The target is an MmcQ/YjbR family DNA-binding protein.

Target sequence: MLPGTIAGAHMGNPDFRVGGRIYATLWVEEERIVLRLVPEQQALLIEAEPDLFAPVPGAWGRRGWTNLDLPEADEETLRGALLAAWQATAPPNLVAAQEPA

Starting minibinder sequence: SRRERRLRNEAAKLAYIEFVNGGVERPEELMPLVLDLENIDFEEVERGLKERGVPEGLVKDVVSALRANKRELERIKREEAQ

Predicted structure:
């Protein structure tokens, strides 16, 4: 899995944390992953795949929190989104060590 | 309704996440201020969070997001009443 990731849960929903911060959570009943992305990357993903990605409403969305519709996402899209969320949240030195070429 | 319940739960979950990511050590202690979106008093929430030492930027972000979710909750109620 992604470096430094600790699996947890809150209020009955699984989450993924790095450096003590949540970068992704699974909202089981909604069948959605909620991800924190850098706003520029959020915009790119929404533009590219608007049927899969949408910003969370309000200030949370402006901070990069993003809904990903699980039933419509393939595994590669999910992995890419999780990596992007991890990169947006992980400590910079950990990101630099893991960044793909 | 189920949609209303889900939206309220989403607001609470996102508030919790914001507290964790903002460095709040015991986010559950703040949750009573934000859990009842139906009857929420945003001025009381803002004051309560500030009194508990939550940074002003985080308070502002959480309250703004809760306001947006409250508006959506009210829209759903109107939609289902028709």
């Amino acid at each position: 899995m992604l470096p430094g990731t600790i699996a947890g849960a809150h209020m009955g929903n699984p989450d993924f944390r790095v450096g003590g911060r949540i970068y992704a959570t699974l909202w089981v009943e909604e069948e959605r992953i909620v991800l924190r992305l850098v706003p520029e990357q959020q915009a790119l993903l929404i533009e590219a795949e608007p049927d899969l990605f949408a910003p969370v409403p309000g200030a949370w969305g402006r901070r990069g929190w993003t809904n990903l519709d699980l039933p419509e996402a393939d595994e590669e899209t999910l992995r890419g989104a999780l990596l992007a969320a991890w990169q947006a949240t992980a400590p910079p030195n950990l990101v630099a060590a893991q960044e793909p070429a | 309704s189920r949609r209303e319940r889900r939206l309220r739960n989403e607001a609470a979950k996102l508030a919790y996440i914001e507290f964790v990511n903002g460095g709040v050590e015991r986010p559950e202690e703040l949750m009573p201020l934000v859990l009842d979106l139906e009857n929420i008093d945003f001025e009381e929430v803002e004051r309560g969070l500030k009194e508990r030492g939550v940074p002003e930027g985080l308070v502002k972000d959480v309250v703004s997001a809760l306001r947006a979710n409250k508006r959506e909750l009210e829209r759903i109620k109107r939609e289902e009443a028709q």

Every structure and binding outcome here is a computational prediction, not a measurement.

The first candidate changes A to Y at position 65, in the binder's fourth helix, where alanine rests against the target's W60. True or false: would it outperform the starting design? False, the two are predicted to tie. Tyrosine keeps W60, reaches the target's A59 and hydrogen-bonds to its R63, but other contacts go, including the salt bridge from binder E18 to R63. The gains and losses may cancel, and the starting design remains the incumbent.

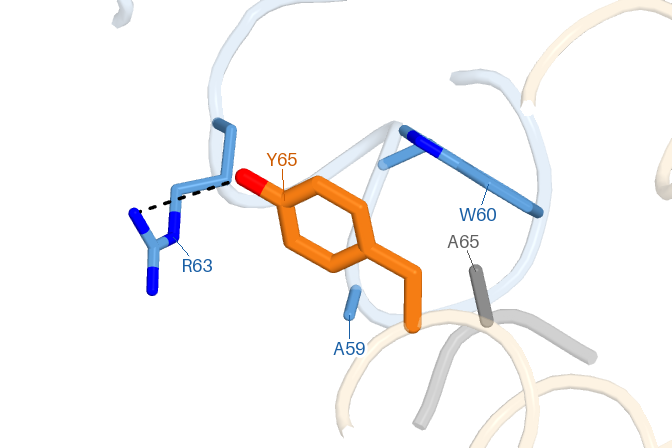
A to Y at position 65, with the old side chain in gray, the new one in orange, and target A59, W60 and R63 in blue. Only one of the repeated predictions is pictured each time, with dashes for its possible hydrogen bonds; the text goes by what most predictions agree on, which may be fewer bonds.

Now take K to N at position 13, in the first helix, with N to D at position 69, in the fourth. The lysine touches target M11 and W27, and binder N69 touches target W60. If built, would this candidate beat the incumbent? Most likely yes, by prediction, and both mutations carry forward. Binder N13 keeps W27 and trades M11 for a hydrogen bond to target H10, while D69 hydrogen-bonds to W60. Both of those ring systems offer nitrogen as a polar partner, which may explain the gain, though neither mutation can be credited alone.

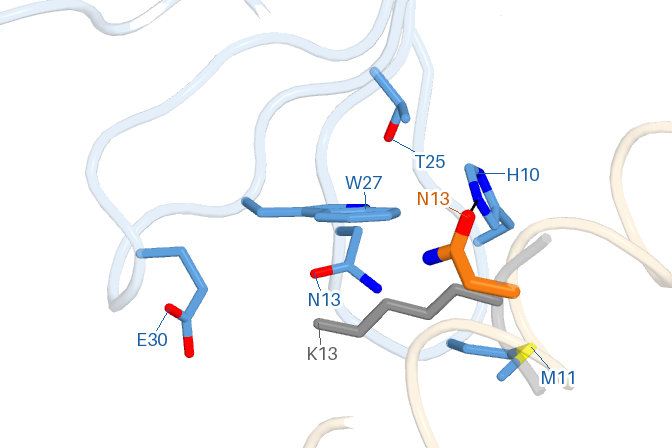
K to N at position 13, among target H10, M11, N13, T25, W27 and E30.

Binder E18, in the first helix, lies against target W60, forms a salt bridge with R63 and hydrogen-bonds to W65. True or false: would E to V at position 18 cost some binding? True, binding is predicted to drop, and the incumbent stays. Valine retains only W60, and is probably too short to reach the other partners.

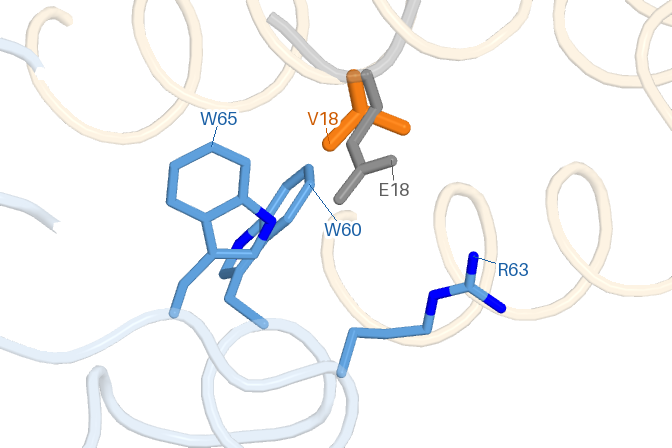
E to V at position 18, beside target W60, R63 and W65.

In the same helix, binder A12 only grazes target M11, while Y16 lies against H10 and M11. What do A to R at position 12 and Y to R at position 16 do to the interaction? They are predicted to loosen it, so neither is kept. Both arginines touch M11, and R16 still meets H10, but it also sits near the target's R17. Repulsion between those positive charges is a plausible cause, although the mutations are not separated.

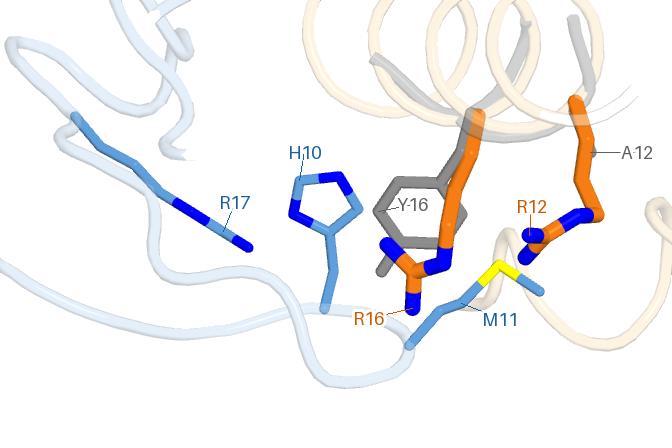
A to R at position 12 and Y to R at position 16, with target H10, M11 and R17.

Next comes E to Y at position 18, replacing the glutamate that engages target W60, R63 and W65, together with A to E at position 68, a fourth-helix site with no lasting contact. True or false: does the binder become weaker? False, it is predicted to become stronger, and this is the new incumbent. Y18 gives up the salt bridge but lies against W60, R63 and W65. E68 hydrogen-bonds to the backbone of target A59 and forms a salt bridge with R62. The gain could come from a ring that reaches where valine could not, from the new charge pair, or from both.

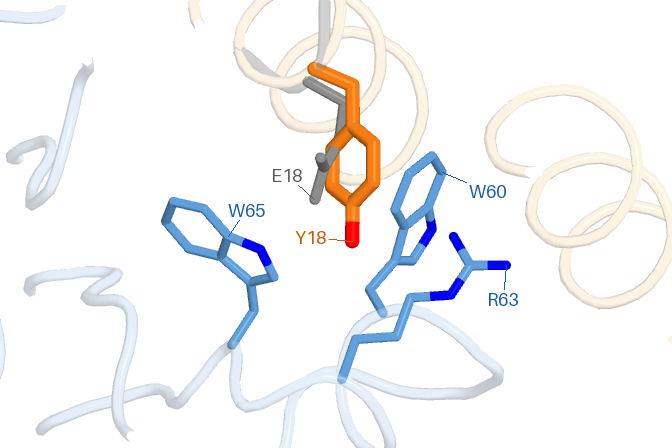
E to Y at position 18, beside target W60, R63 and W65.

Binder N13 hydrogen-bonds to target H10 and touches W27. What is the predicted consequence for binding of N to D at position 13? Improvement. The aspartate joins the incumbent with the same partners as before, so the contacts alone do not explain the gain. Perhaps a charged carboxylate accepts the histidine's hydrogen bond better than a neutral amide does.

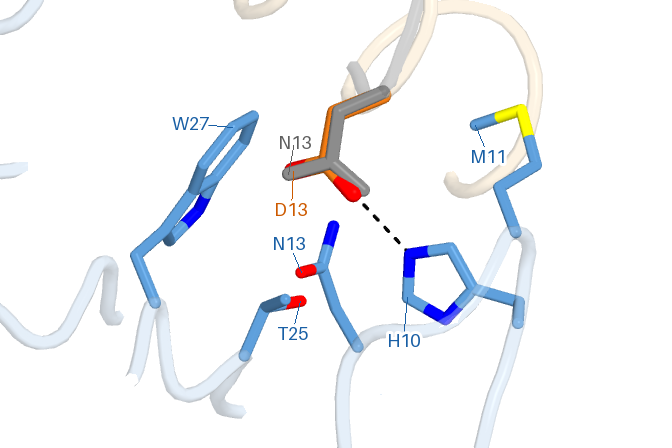
N to D at binder position 13, with the target's H10, M11, N13, T25 and W27.

One helical turn along, binder I17 sits against target I22 and W65. True or false: would I to T at position 17 outperform the incumbent? True, it is predicted to bind better, and it takes over. Threonine touches the same residues and no new contact accounts for the result. A smaller, more polar side chain may simply fit this spot more comfortably.

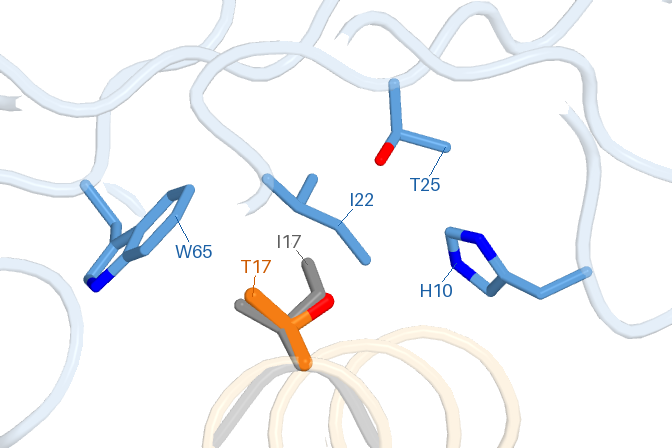
I to T at position 17, among target H10, I22, T25 and W65.

In the fourth helix, binder D61 has a backbone hydrogen bond with target R63, and D69 both touches and hydrogen-bonds to W60. Would a candidate with D to E at position 61 and D to F at position 69 beat the incumbent? Probably not; it is predicted to fall far short. E61 rests against R63 and F69 against target V56, P57 and W60, but the hydrogen bonds at both positions vanish, as does that from binder S64 to R63. Added nonpolar contact seems a poor substitute for them.

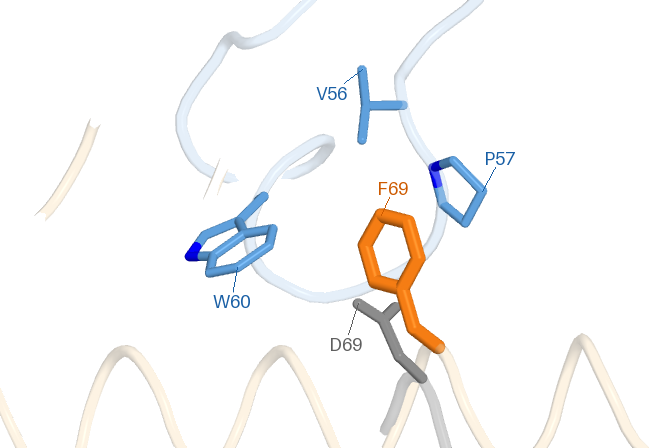
D to F at position 69, with target V56, P57 and W60.

Binder A15, in the first helix, just brushes target W60, while E68 holds the backbone of A59 and pairs with R62. True or false: would A to V at position 15 with E to Q at position 68 cost binding? True, and the predicted loss is large. Valine now meets W60, and glutamine keeps the A59 hydrogen bond and touches target G58, but the salt bridge is gone. The missing charge is one suspect. Crowding by valine is another, since binder L66 loses its contact with W60.

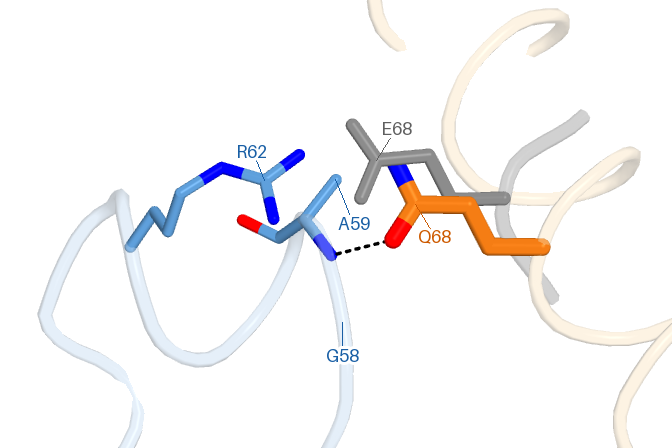
E to Q at position 68, with target G58, A59 and R62.

Consider Y to R at position 18 with L to M at position 66. The tyrosine lies against target W60 and W65 and hydrogen-bonds to R63, and the leucine meets W60 from the fourth helix. What happens to the interaction? It is predicted to loosen greatly. The binder shifts on the target, and neither new residue finds a stable partner. Arginine may be unwelcome beside the positive R63, though methionine could share the blame.

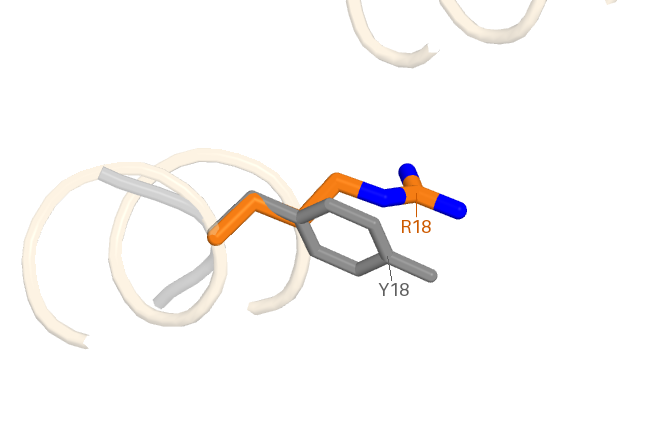
Y to R at position 18, with the old binder overlaid on the new pose and no target residue near enough to draw.

Binder E10, in the first helix, forms a salt bridge with target R32 and a hydrogen bond with N67, and binder L66 leans on target W60. True or false: do E to K at position 10 and L to V at position 66 make a weaker binder? True, a far weaker one is predicted. No reliable placement on the target emerges, so the new contacts are unknown. Lysine might repel R32, and valine might not reach W60.

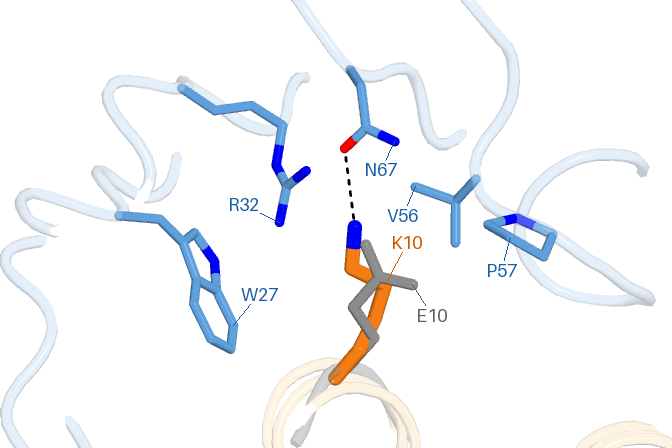
E to K at position 10, with target W27, R32, V56, P57 and N67.

Return to binder D61 and its backbone hydrogen bond with target R63. What verdict describes the predicted effect on binding of D to Y at position 61? None. Tyrosine spreads over target A59, W60 and R63 and hydrogen-bonds to the A59 backbone, while binder S64 loses its bond to R63. The exchange appears roughly even, so the incumbent keeps its aspartate.

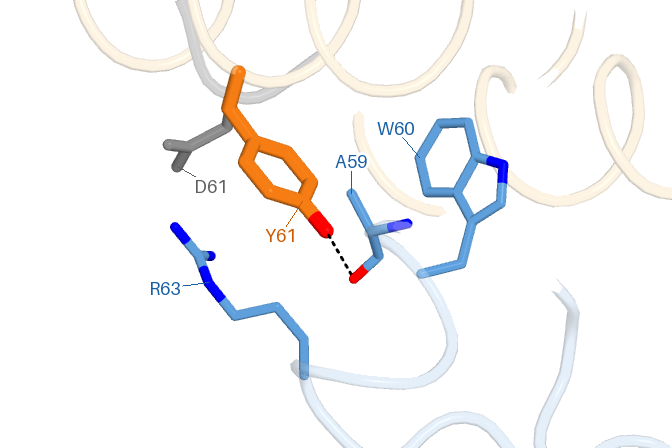
D to Y at position 61, beside target A59, W60 and R63.

Along the first helix, binder Y16 touches target H10 and M11, and V20 touches I22. True or false: would Y to F at position 16 with V to I at position 20 outperform the incumbent? False, it is predicted to underperform by a wide margin. Both new residues keep the old partners, so the contacts leave this unexplained. Either the missing hydroxyl or the extra bulk at position 20 could matter.

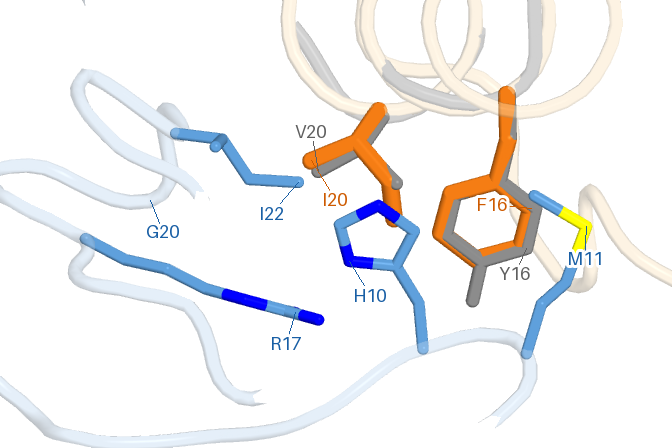
Y to F at position 16 and V to I at position 20, with target H10, M11, R17, G20 and I22.

Suppose we pair Y to L at position 16 with M to R at position 31. The tyrosine contacts target H10 and M11, while the methionine, in the binder's second helix, scarcely reaches M11. Would this candidate beat the incumbent? Probably not; its computed binding is far poorer. Leucine keeps M11 but loses H10, and R31 stays at the fringe. Losing the ring against H10 is a reasonable explanation, though the added charge cannot be ruled out.

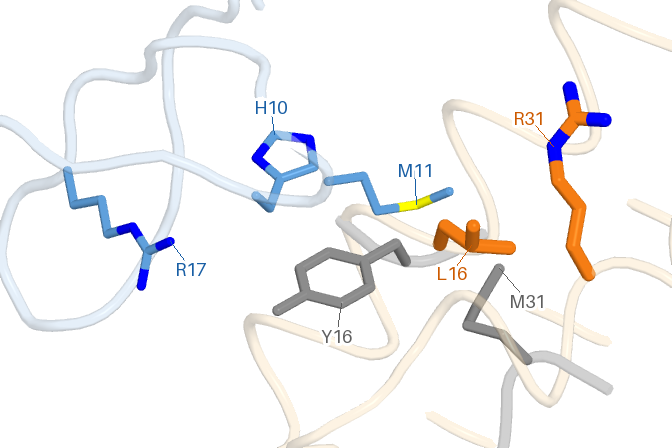
Y to L at position 16 and M to R at position 31, with target H10, M11 and R17.

Binder L14, in the first helix, nestles among target V56, W60 and W65. True or false: would L to K at position 14 sacrifice binding? True, a great deal of it in the prediction. Lysine still meets both tryptophans and swaps V56 for target V34, while binder E10 loses its hydrogen bond to target N67. The likely problem is the cost of placing a charge in such a nonpolar patch.

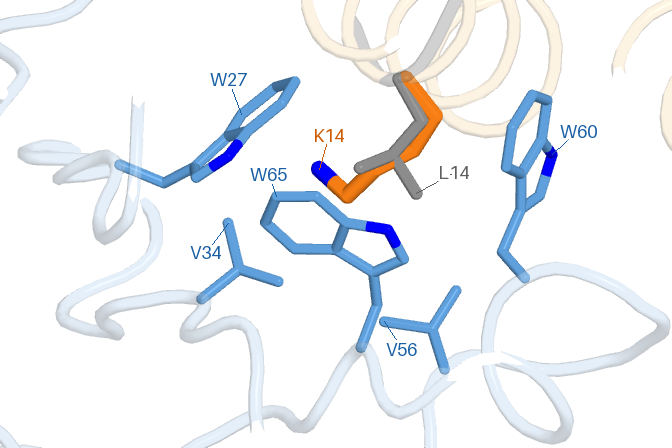
L to K at position 14, among target W27, V34, V56, W60 and W65.

Recall that binder E68 bonds to the backbone of target A59 and pairs with R62. What does E to G at position 68 do to the interaction? It loosens the modelled interaction sharply. Glycine makes no lasting contact, and binder S64 loses its hydrogen bond to target R63. This lone mutation shows that position 68 matters in its own right, probably through the glutamate's polar contacts, although glycine may also destabilize the helix.

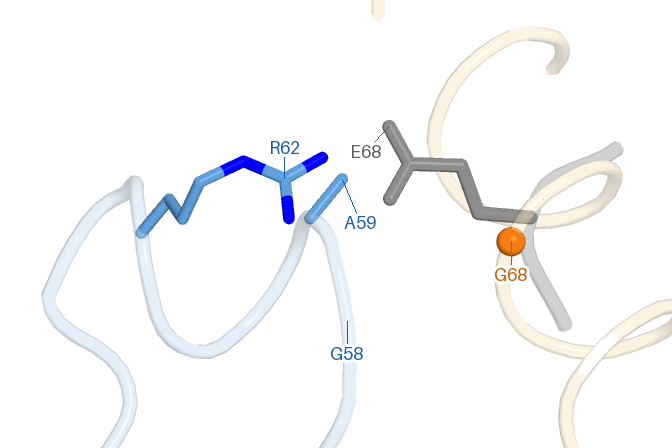
E to G at position 68, with target G58, A59 and R62.

Now combine Y to N at position 16, where tyrosine meets target H10 and M11, with E to K at position 68, where glutamate meets target A59 and R62. True or false: is the result a weaker binder? True, it is predicted to be much weaker, and the incumbent stands. The modelled complex is too uncertain for its contacts to be read. Removing the ring and setting a positive charge near R62 could each contribute.

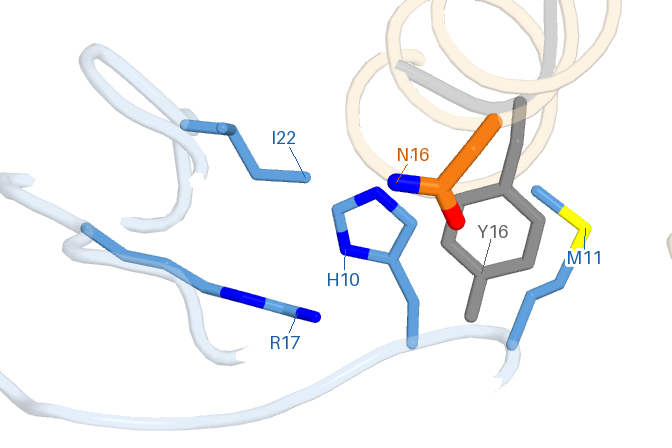
Y to N at position 16, with the candidate overlaid on the earlier design's pose, beside target H10, M11, R17 and I22.

The best design overall is therefore the incumbent carrying K to D at position 13, I to T at position 17, E to Y at position 18, A to E at position 68 and N to D at position 69. It is predicted to bind far better than the starting design, and its interface is modelled with confidence.

Final sequence: SRRERRLRNEAADLAYTYFVNGGVERPEELMPLVLDLENIDFEEVERGLKERGVPEGLVKDVVSALREDKRELERIKREEAQ

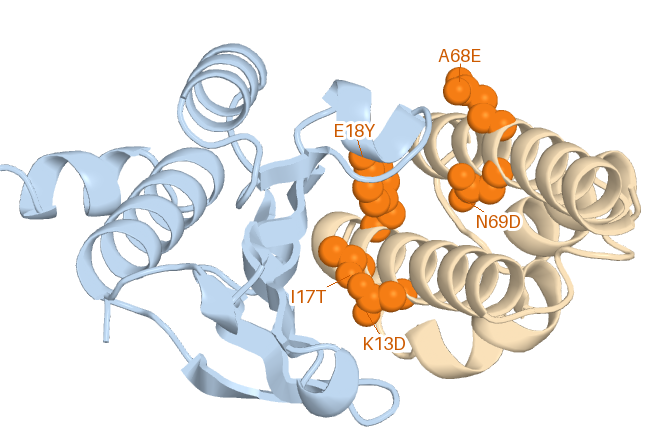
The whole final complex, with the target in pale blue, the binder in pale orange and the side chains that differ from the start as orange spheres.

So what does this target want from a binder? On the first helix, the predictions favor a nonpolar L14 and an aromatic Y18 against target W60 and W65, with a small T17 beside target I22 and W65. They also favor D13 hydrogen-bonding to target H10, and keeping Y16 against target H10 and M11, V20 against target I22, and E10 paired with target R32. On the fourth helix, they favor an acidic E68 for target R62 and the A59 backbone, with L66 and D69 around target W60. The evidence for binder positions 10, 16, 20, 66 and 69 comes only from paired mutations, so it is less certain.

The predictions argue against putting positive charges near the target's arginines or in the nonpolar patch at binder position 14, and against cutting back the side chains at binder positions 18 and 68. Nor do they reward extra contact for its own sake: tyrosine at binder position 61 or 65 touches more of the target and leaves predicted binding about where it was.